Researcher: The target is a rubrerythrin diiron-binding domain-containing protein from Candidatus Thorarchaeota, possibly just one domain of it.

Target sequence: MSDAKTINQLLNVALTTSANHYDFYLKAANAVETPQVRALLMVLAETEGDLIERIRTMMATGILDAIEEIARTPQSEEPNPTPFGMDRTPFSASNPDTDPRLFACNRALEMEFKGYRFFKSISSRAKSEMMKRLFDYLAFIKSEQIIKIRRVCSSF

Starting minibinder: MNLESMTPEERAALLAKKAARARELSATLLRRAAASGTDDLDEEDEEMLSEFLDTAVDMAKILKASSDDFDLAFKNFSLLSDIFLDYFEN

Here is the predicted structure of the unmutated complex.
Amino acid sequence: MSDAKTINQLLNVALTTSANHYDFYLKAANAVETPQVRALLMVLAETEGDLIERIRTMMATGILDAIEEIARTPQSEEPNPTPFGMDRTPFSASNPDTDPRLFACNRALEMEFKGYRFFKSISSRAKSEMMKRLFDYLAFIKSEQIIKIRRVCSSF
Amino acid sequence: MNLESMTPEERAALLAKKAARARELSATLLRRAAASGTDDLDEEDEEMLSEFLDTAVDMAKILKASSDDFDLAFKNFSLLSDIFLDYFEN
């Protein structure tokens, strides 16, 4: 396997997936009425936009400009994927089936957790230490996104 | 792929075709890995992985072109993610 070709193909999967996340978060932000959730979704979209540009730069010029940040990045802890509002009954004023806030929160959580798993699974299979560190760095970004989601959504 | 000239039905058919191919490649790669007893990829495996990754990109592009509402976009993303993770997590 050519490491350079495979890294670029994996980065291209990441790039196109991030473009989908960006569009999803913008559309969701325009659809929700709750200001706190809308602000969260806009922050998630902004992070996806930044990630898209960083991936494009790495594909175009290599990872040299990002190498210090990659090297300083700690290993991500397994994020908590537990959906919000799972302990509620259908009679509760707020439950995941009818509350738009919980609905949006749980969709964002699932998307970000799948993104974390995506990058982490690539890192687990990588033979190159640089490839492992690159995809651990991308997984860490997703774990930080999940922390933001849990901070905003845990009180609903 | 000229996705913008396609009807929603044509894009859905193309997505289904791409998903079926991605699943076929994943199943073949996993079966070959189990038979060999290693995760090492030979040249044929590398070509199949390359096609799998290109197919995943194609699916992501079809999904981006097709998404009109929040629930549909989520369902379509979940499909792509599950296919990818079925290979990479196993």
């Amino acid at each position: 396997m050519s490491d350079a070709k495979t890294i670029n193909q994996l980065l291209n999967v990441a790039l196109t997936t991030s473009a989908n996340h960006y569009d999803f978060y913008l559309k969701a932000a325009n659809a929700v009425e709750t200001p706190q959730v809308r602000a969260l979704l806009m922050v998630l979209a902004e992070t996806e936009g930044d990630l898209i540009e960083r991936i494009r730069t790495m594909m175009a010029t290599g990872i040299l400009d990002a190498i210090e940040e990659i090297a300083r990045t700690p290993q991500s802890e397994e994020p908590n994927p537990t959906p919000f509002g799972m302990d509620r009954t259908p009679f509760s004023a707020s439950n995941p089936d009818t509350d738009p806030r919980l609905f949006a929160c749980n969709r964002a959580l699932e998307m970000e957790f799948k993104g974390y798993r995506f990058f982490k699974s690539i890192s687990s299979r990588a033979k190159s230490e640089m490839m492992k560190r690159l995809f651990d760095y991308l997984a860490f970004i997703k774990s930080e996104q999940i922390i933001k989601i849990r901070r905003v959504c845990s009180s609903f | 792929m000229n996705l913008e000239s396609m009807t929603p039905e044509e894009r859905a058919a193309l997505l289904a075709k791409k998903a079926a191919r991605a699943r076929e490649l994943s199943a073949t790669l996993l079966r070959r890995a189990a038979a060999s007893g290693t995760d090492d990829l030979d040249e044929e495996d590398e070509e199949m992985l390359s096609e799998f990754l290109d197919t995943a990109v194609d699916m992501a592009k079809i999904l981006k072109a097709s998404s009109d509402d929040f629930d549909l976009a989520f369902k379509n993303f979940s499909l792509l993610s599950d296919i990818f993770l079925d290979y990479f997590e196993n």

Modeller: All structures and binding effects here are computed, not measured.

Researcher: The binder's Phe84, in helix 3, rests against the target's Val13, Phe118 and Ile122. Will the target be bound less tightly after Phe84Ser?

Modeller: Yes, far less tightly, by prediction. No reliable bound arrangement emerges, so there are no new contacts to describe. Serine is probably too small and polar to cover this hydrophobic patch. The starting design remains the parent.

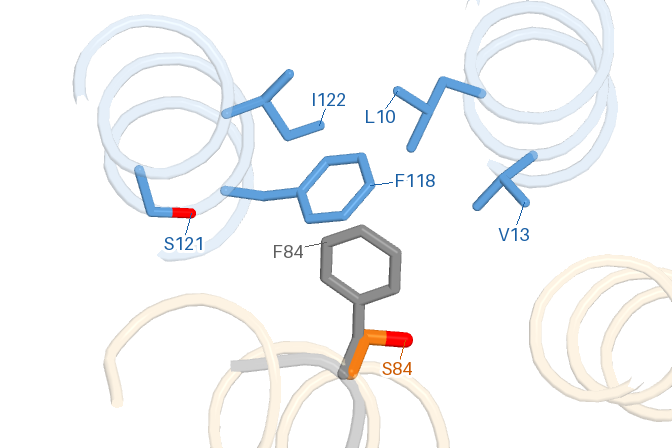
Phe84Ser, with the old side chain gray, the new one orange, and target residues including Val13, Phe118 and Ile122 blue. Here and below, any dashes link polar atoms that lie close in one sampled model; only those that persist from model to model count as bonds in the text.

Researcher: Further along, the binder's Tyr87 lies against target Arg125 and hydrogen-bonds to it through both backbone and side chain. Would Tyr87Leu hurt how this binder sticks?

Modeller: Yes, it's predicted to hurt badly, so tyrosine stays. Leucine only grazes Arg125 and loses the hydrogen bonding, which suggests that hydrophobic bulk is not enough here.

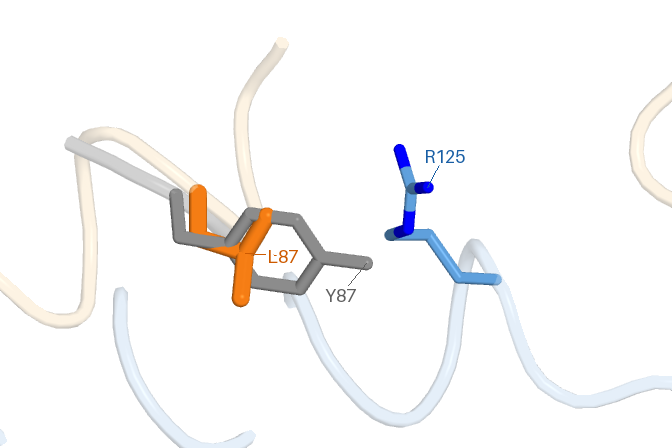
Tyr87Leu beside target Arg125.

Researcher: Assume Tyr87Phe is introduced instead, keeping a ring where tyrosine meets that arginine. Is binding predicted to drop?

Modeller: Yes, it's predicted to drop steeply, and the parent stands. The backbone hydrogen bond survives, but the side-chain bond and packing go. The binder's Phe84 also loses target Ile122, while its Leu85 and Phe88 gain target Phe118, and Phe88 adds a backbone bond to Arg125. Those gains don't compensate, so tyrosine's hydroxyl seems important.

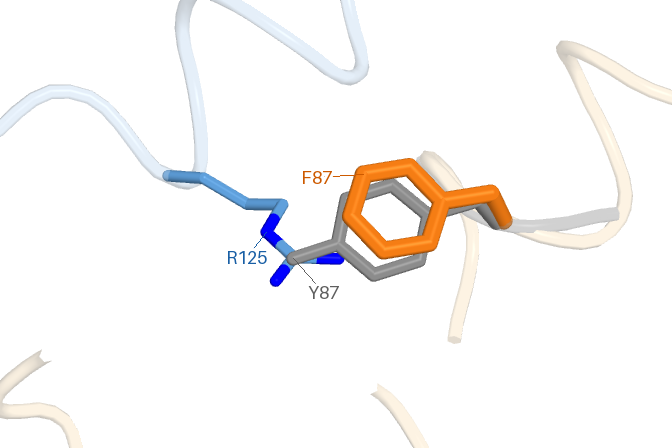
Tyr87Phe beside target Arg125.

Researcher: In binder helix 2, Leu63 only brushes target Asn20. What is the expected binding outcome of Leu63Ile?

Modeller: Probably much improved binding, and this candidate becomes the parent. Isoleucine touches Asn20 just as lightly, while the binder's Lys64 gains packing against target Ala19. Branching closer to the backbone may adjust how the helix sits, but the contacts don't explain so large a gain.

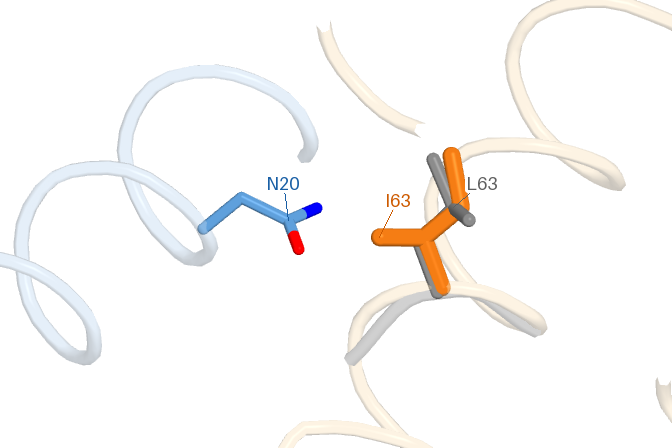
Leu63Ile near target Asn20.

Researcher: In this parent, Phe88 of helix 3 contacts the target's Leu10 and Ile122. Say what Phe88Leu does to the interaction.

Modeller: Nothing notable; the modelled interaction holds, and the change is not kept. Leucine meets target Phe118 and Ile122, with a backbone hydrogen bond to Arg125, while the binder's Phe84 loses its contact with Phe118. Another sizeable hydrophobic side chain can apparently stand in for the ring.

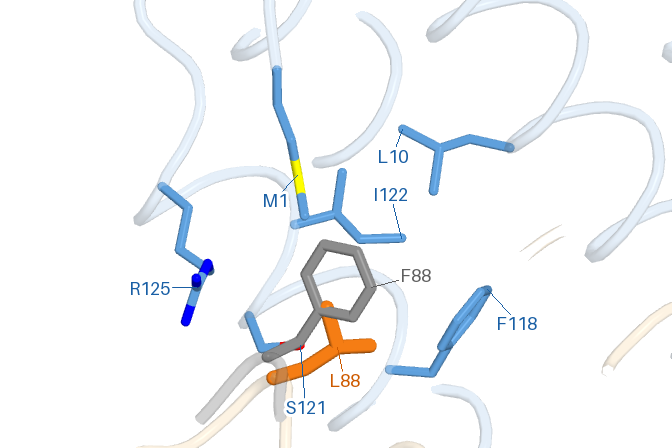
Phe88Leu among target residues including Leu10, Phe118, Ile122 and Arg125.

Researcher: Asp68, in the loop between binder helices 2 and 3, has marginal contact with target Lys27. What is expected of Asp68Glu relative to the parent?

Modeller: Predicted binding is comparable, so aspartate stays. Glutamate keeps the charge but finds no lasting partner, suggesting that little depends on this contact.

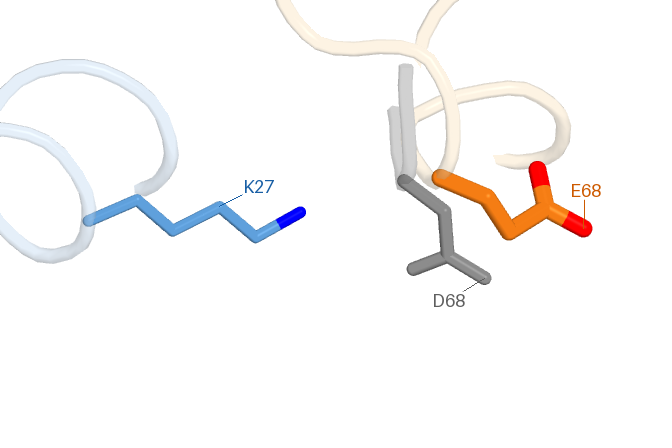
Asp68Glu near target Lys27.

Researcher: Return to the binder's Phe88, against target Leu10 and Ile122. Will the target be bound less tightly after Phe88Glu?

Modeller: Yes, binding is predicted to be far weaker, and the candidate is set aside. The binder can no longer be placed with confidence. Since leucine is tolerated, the likely problem is putting a charge against a hydrophobic surface.

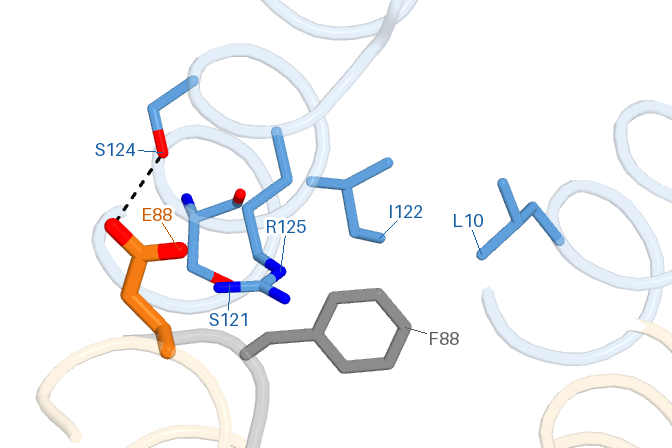
Phe88Glu among target residues including Leu10, Ile122 and Arg125.

Researcher: Early in binder helix 3, Phe70 sits against the target's Phe24, Ala28 and Arg107. Would Phe70Gln hurt binding?

Modeller: No, it's predicted to help, actually, and it joins Leu63Ile in the parent. Glutamine lies against target Phe24 and Lys27 and hydrogen-bonds to the Phe24 backbone, while the binder's Ser67 loses its backbone bond to Lys27. This spot may suit a smaller, polar side chain better than a bulky ring.

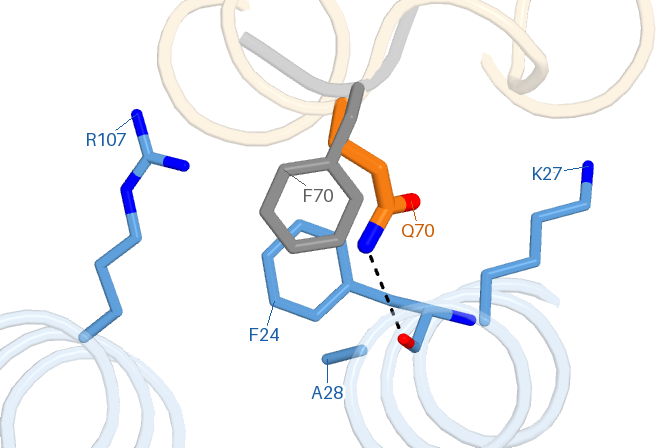
Phe70Gln with target Phe24, Lys27, Ala28 and Arg107.

Researcher: Ser5, in a loop near the binder's N-terminus, has no consistent contact with the target. Assuming Ser5Ala is introduced, is binding predicted to drop?

Modeller: No, it's predicted to stay level, and serine is retained. Alanine makes no steady contact either, presumably because it lies away from the interface.

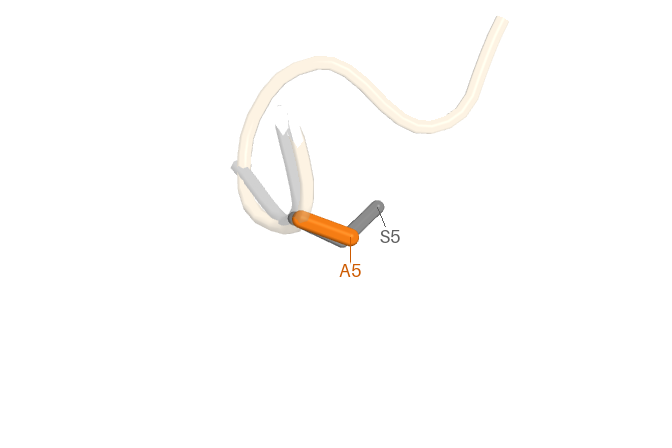
Ser5Ala, with no target residue near enough to draw.

Researcher: The binder's Phe77, in helix 3, nestles among target Asn20, His21, Phe24 and Met111. What outcome is expected from Phe77Ser?

Modeller: Binding is expected to be about unchanged, so the parent stands. Serine merely grazes His21. The binder's Ser67 regains its backbone bond to target Lys27, and its Lys64 loses one to target Asn20. Despite its many neighbours, the ring seems dispensable.

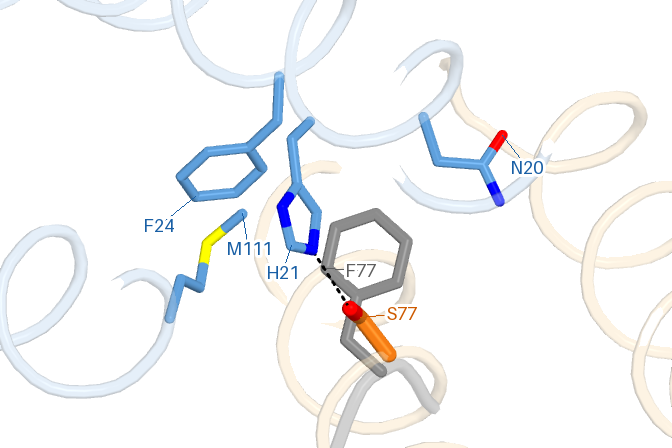
Phe77Ser with target Asn20, His21, Phe24 and Met111.

Researcher: Lys64, in binder helix 2, touches target Ala19, makes a backbone hydrogen bond to Asn20 and forms a salt bridge with Asp23. What does Lys64Phe do to the interaction?

Modeller: Nothing notable in the prediction, so lysine stays. The ring lies against all of those residues, keeping the backbone bond but losing the salt bridge. The binder's Asp39 gains a salt bridge with target Lys127, and its Gln70 shifts its hydrogen bond to the backbone of target Ala28. The new contacts may offset the loss.

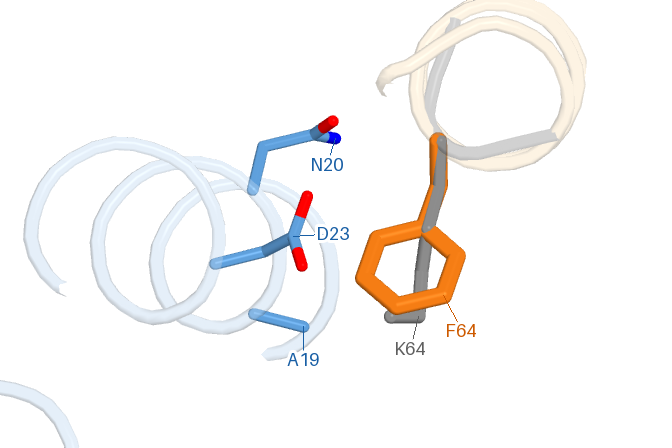
Lys64Phe with target Ala19, Asn20 and Asp23.

Researcher: Leu49, also in binder helix 2, leans on target Met1. How is Leu49Val expected to compare with the parent?

Modeller: Likely comparable in predicted binding, and it isn't carried forward. The shorter valine has no stable contact, so touching the target's N-terminus probably adds little.

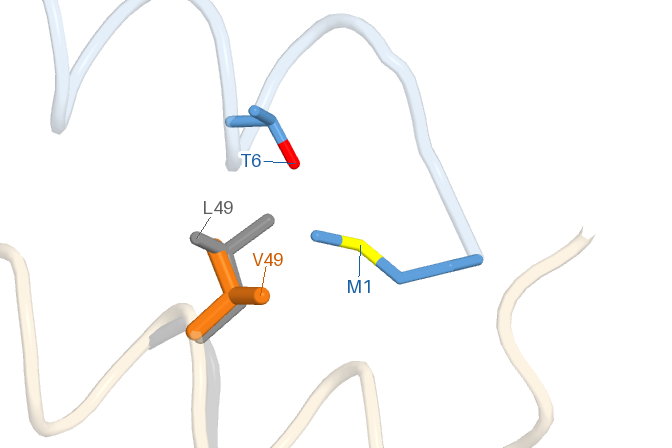
Leu49Val near target Met1 and Thr6.

Researcher: On the same helix, the binder's Lys61 skims target Thr16. Will the target be bound less tightly after Lys61Glu?

Modeller: No, about equally tightly, as modelled, and the parent is unchanged. Glutamate makes no persistent contact. Neither side chain engages much, which may be why reversing the charge is tolerated.

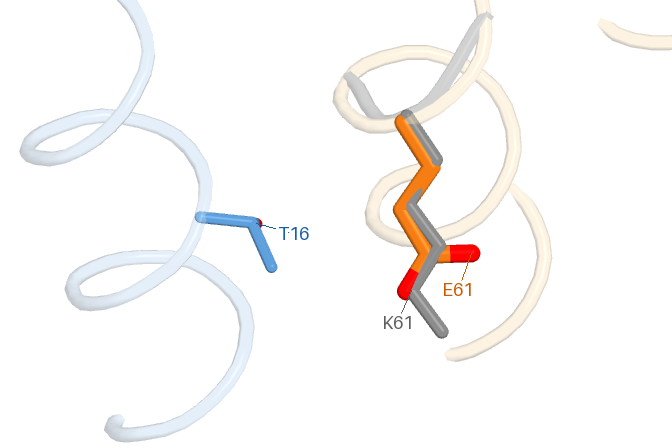
Lys61Glu near target Thr16.

Researcher: Take the binder's Phe77 again, amid target Asn20, His21, Phe24 and Met111. Would Phe77Leu hurt how it sticks?

Modeller: No, no real effect is predicted, and phenylalanine stays. Leucine keeps only Asn20. Elsewhere, the binder's Ser50 and Ser67 gain hydrogen bonds to target Lys5 and Lys27 respectively, and its Ile63 settles against Asn20. As with serine, the ring's packing appears unnecessary.

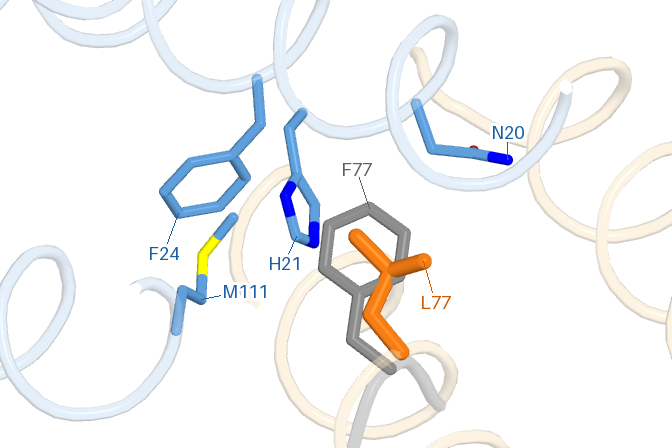
Phe77Leu with target Asn20, His21, Phe24 and Met111.

Researcher: Asn90, at the binder's C-terminus, scarcely reaches target Arg125. Suppose Asn90Gln is introduced. Does predicted binding fall?

Modeller: No, it's predicted to hold level, so asparagine remains. Glutamine's contact is just as faint, and the extra length seems to offer nothing.

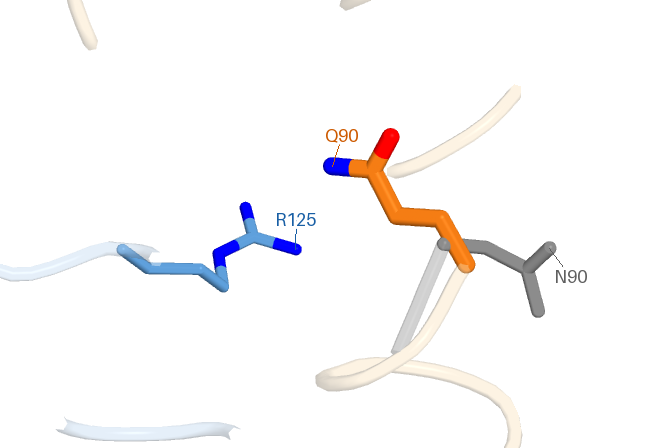
Asn90Gln near target Arg125.

Researcher: The parent's Gln70 contacts target Phe24 and Lys27 and hydrogen-bonds to the Phe24 backbone. What is the expected outcome of Gln70Ser?

Modeller: Probably unchanged binding, by prediction, so glutamine is kept. Serine only brushes target Phe24 and Arg107, and the binder's Ser67 recovers its backbone bond to Lys27. The earlier gain may therefore owe more to removing phenylalanine than to glutamine's hydrogen bond.

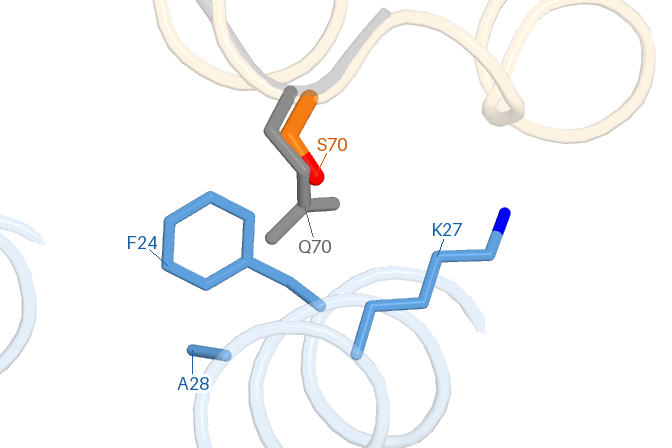
Gln70Ser with target Phe24, Lys27 and Ala28.

Researcher: Phe77Tyr adds a hydroxyl to the binder ring that meets target Asn20, His21, Phe24 and Met111. Say what that does to the interaction.

Modeller: The computed interaction holds about steady, and the change isn't adopted. Tyrosine hydrogen-bonds to His21 and trades Phe24 for target Thr17. The binder's Ser50 bonds to target Lys5, and its Lys61 rests on target Thr16. The added contacts bring no clear benefit, consistent with a tolerant position.

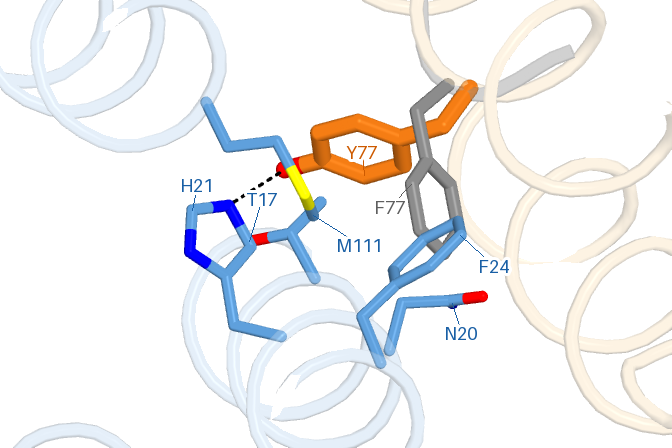
Phe77Tyr with target Thr17, Asn20, His21, Phe24 and Met111.

Researcher: Which candidate is best overall?

Modeller: The one carrying Leu63Ile+Phe70Gln. It is predicted to bind far better than the start, with a confidently modelled interface.

Final sequence: MNLESMTPEERAALLAKKAARARELSATLLRRAAASGTDDLDEEDEEMLSEFLDTAVDMAKIIKASSDDQDLAFKNFSLLSDIFLDYFEN

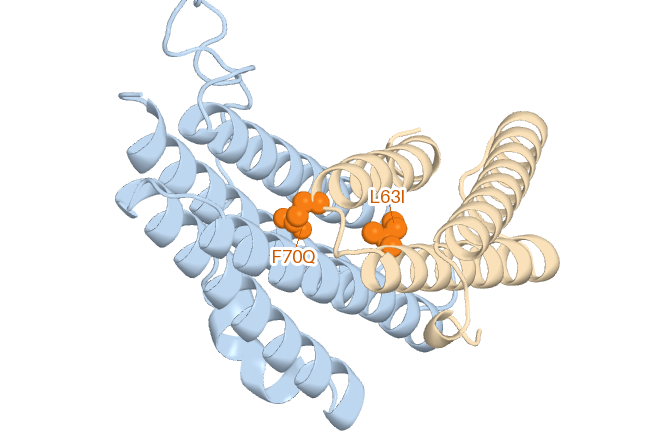
The final complex, with the target pale blue, the binder pale orange, and its Ile63 and Gln70 side chains as orange spheres.

Researcher: What does this target want from a binder?

Modeller: The predictions favor hydrophobic side chains late in binder helix 3, covering target Leu10, Phe118 and Ile122: phenylalanine at 84, and phenylalanine or leucine at 88. Between them, they favor tyrosine at 87, hydrogen-bonded to target Arg125. They also prefer isoleucine to leucine at binder position 63, for unclear reasons, and a polar glutamine or serine at 70.

Binder positions 5, 49, 61, 64, 68, 77 and 90 tolerate the changes tried. The binder's Leu53, Val57 and Phe74 also pack into the modelled interface, and its Asp71, Asp82 and Glu89 pair with target Arg107, Lys114 and Arg117, but no candidate tests their importance.

Above all, the predictions argue against a small polar residue at binder position 84, a negative charge at 88, and losing the tyrosine hydroxyl at 87.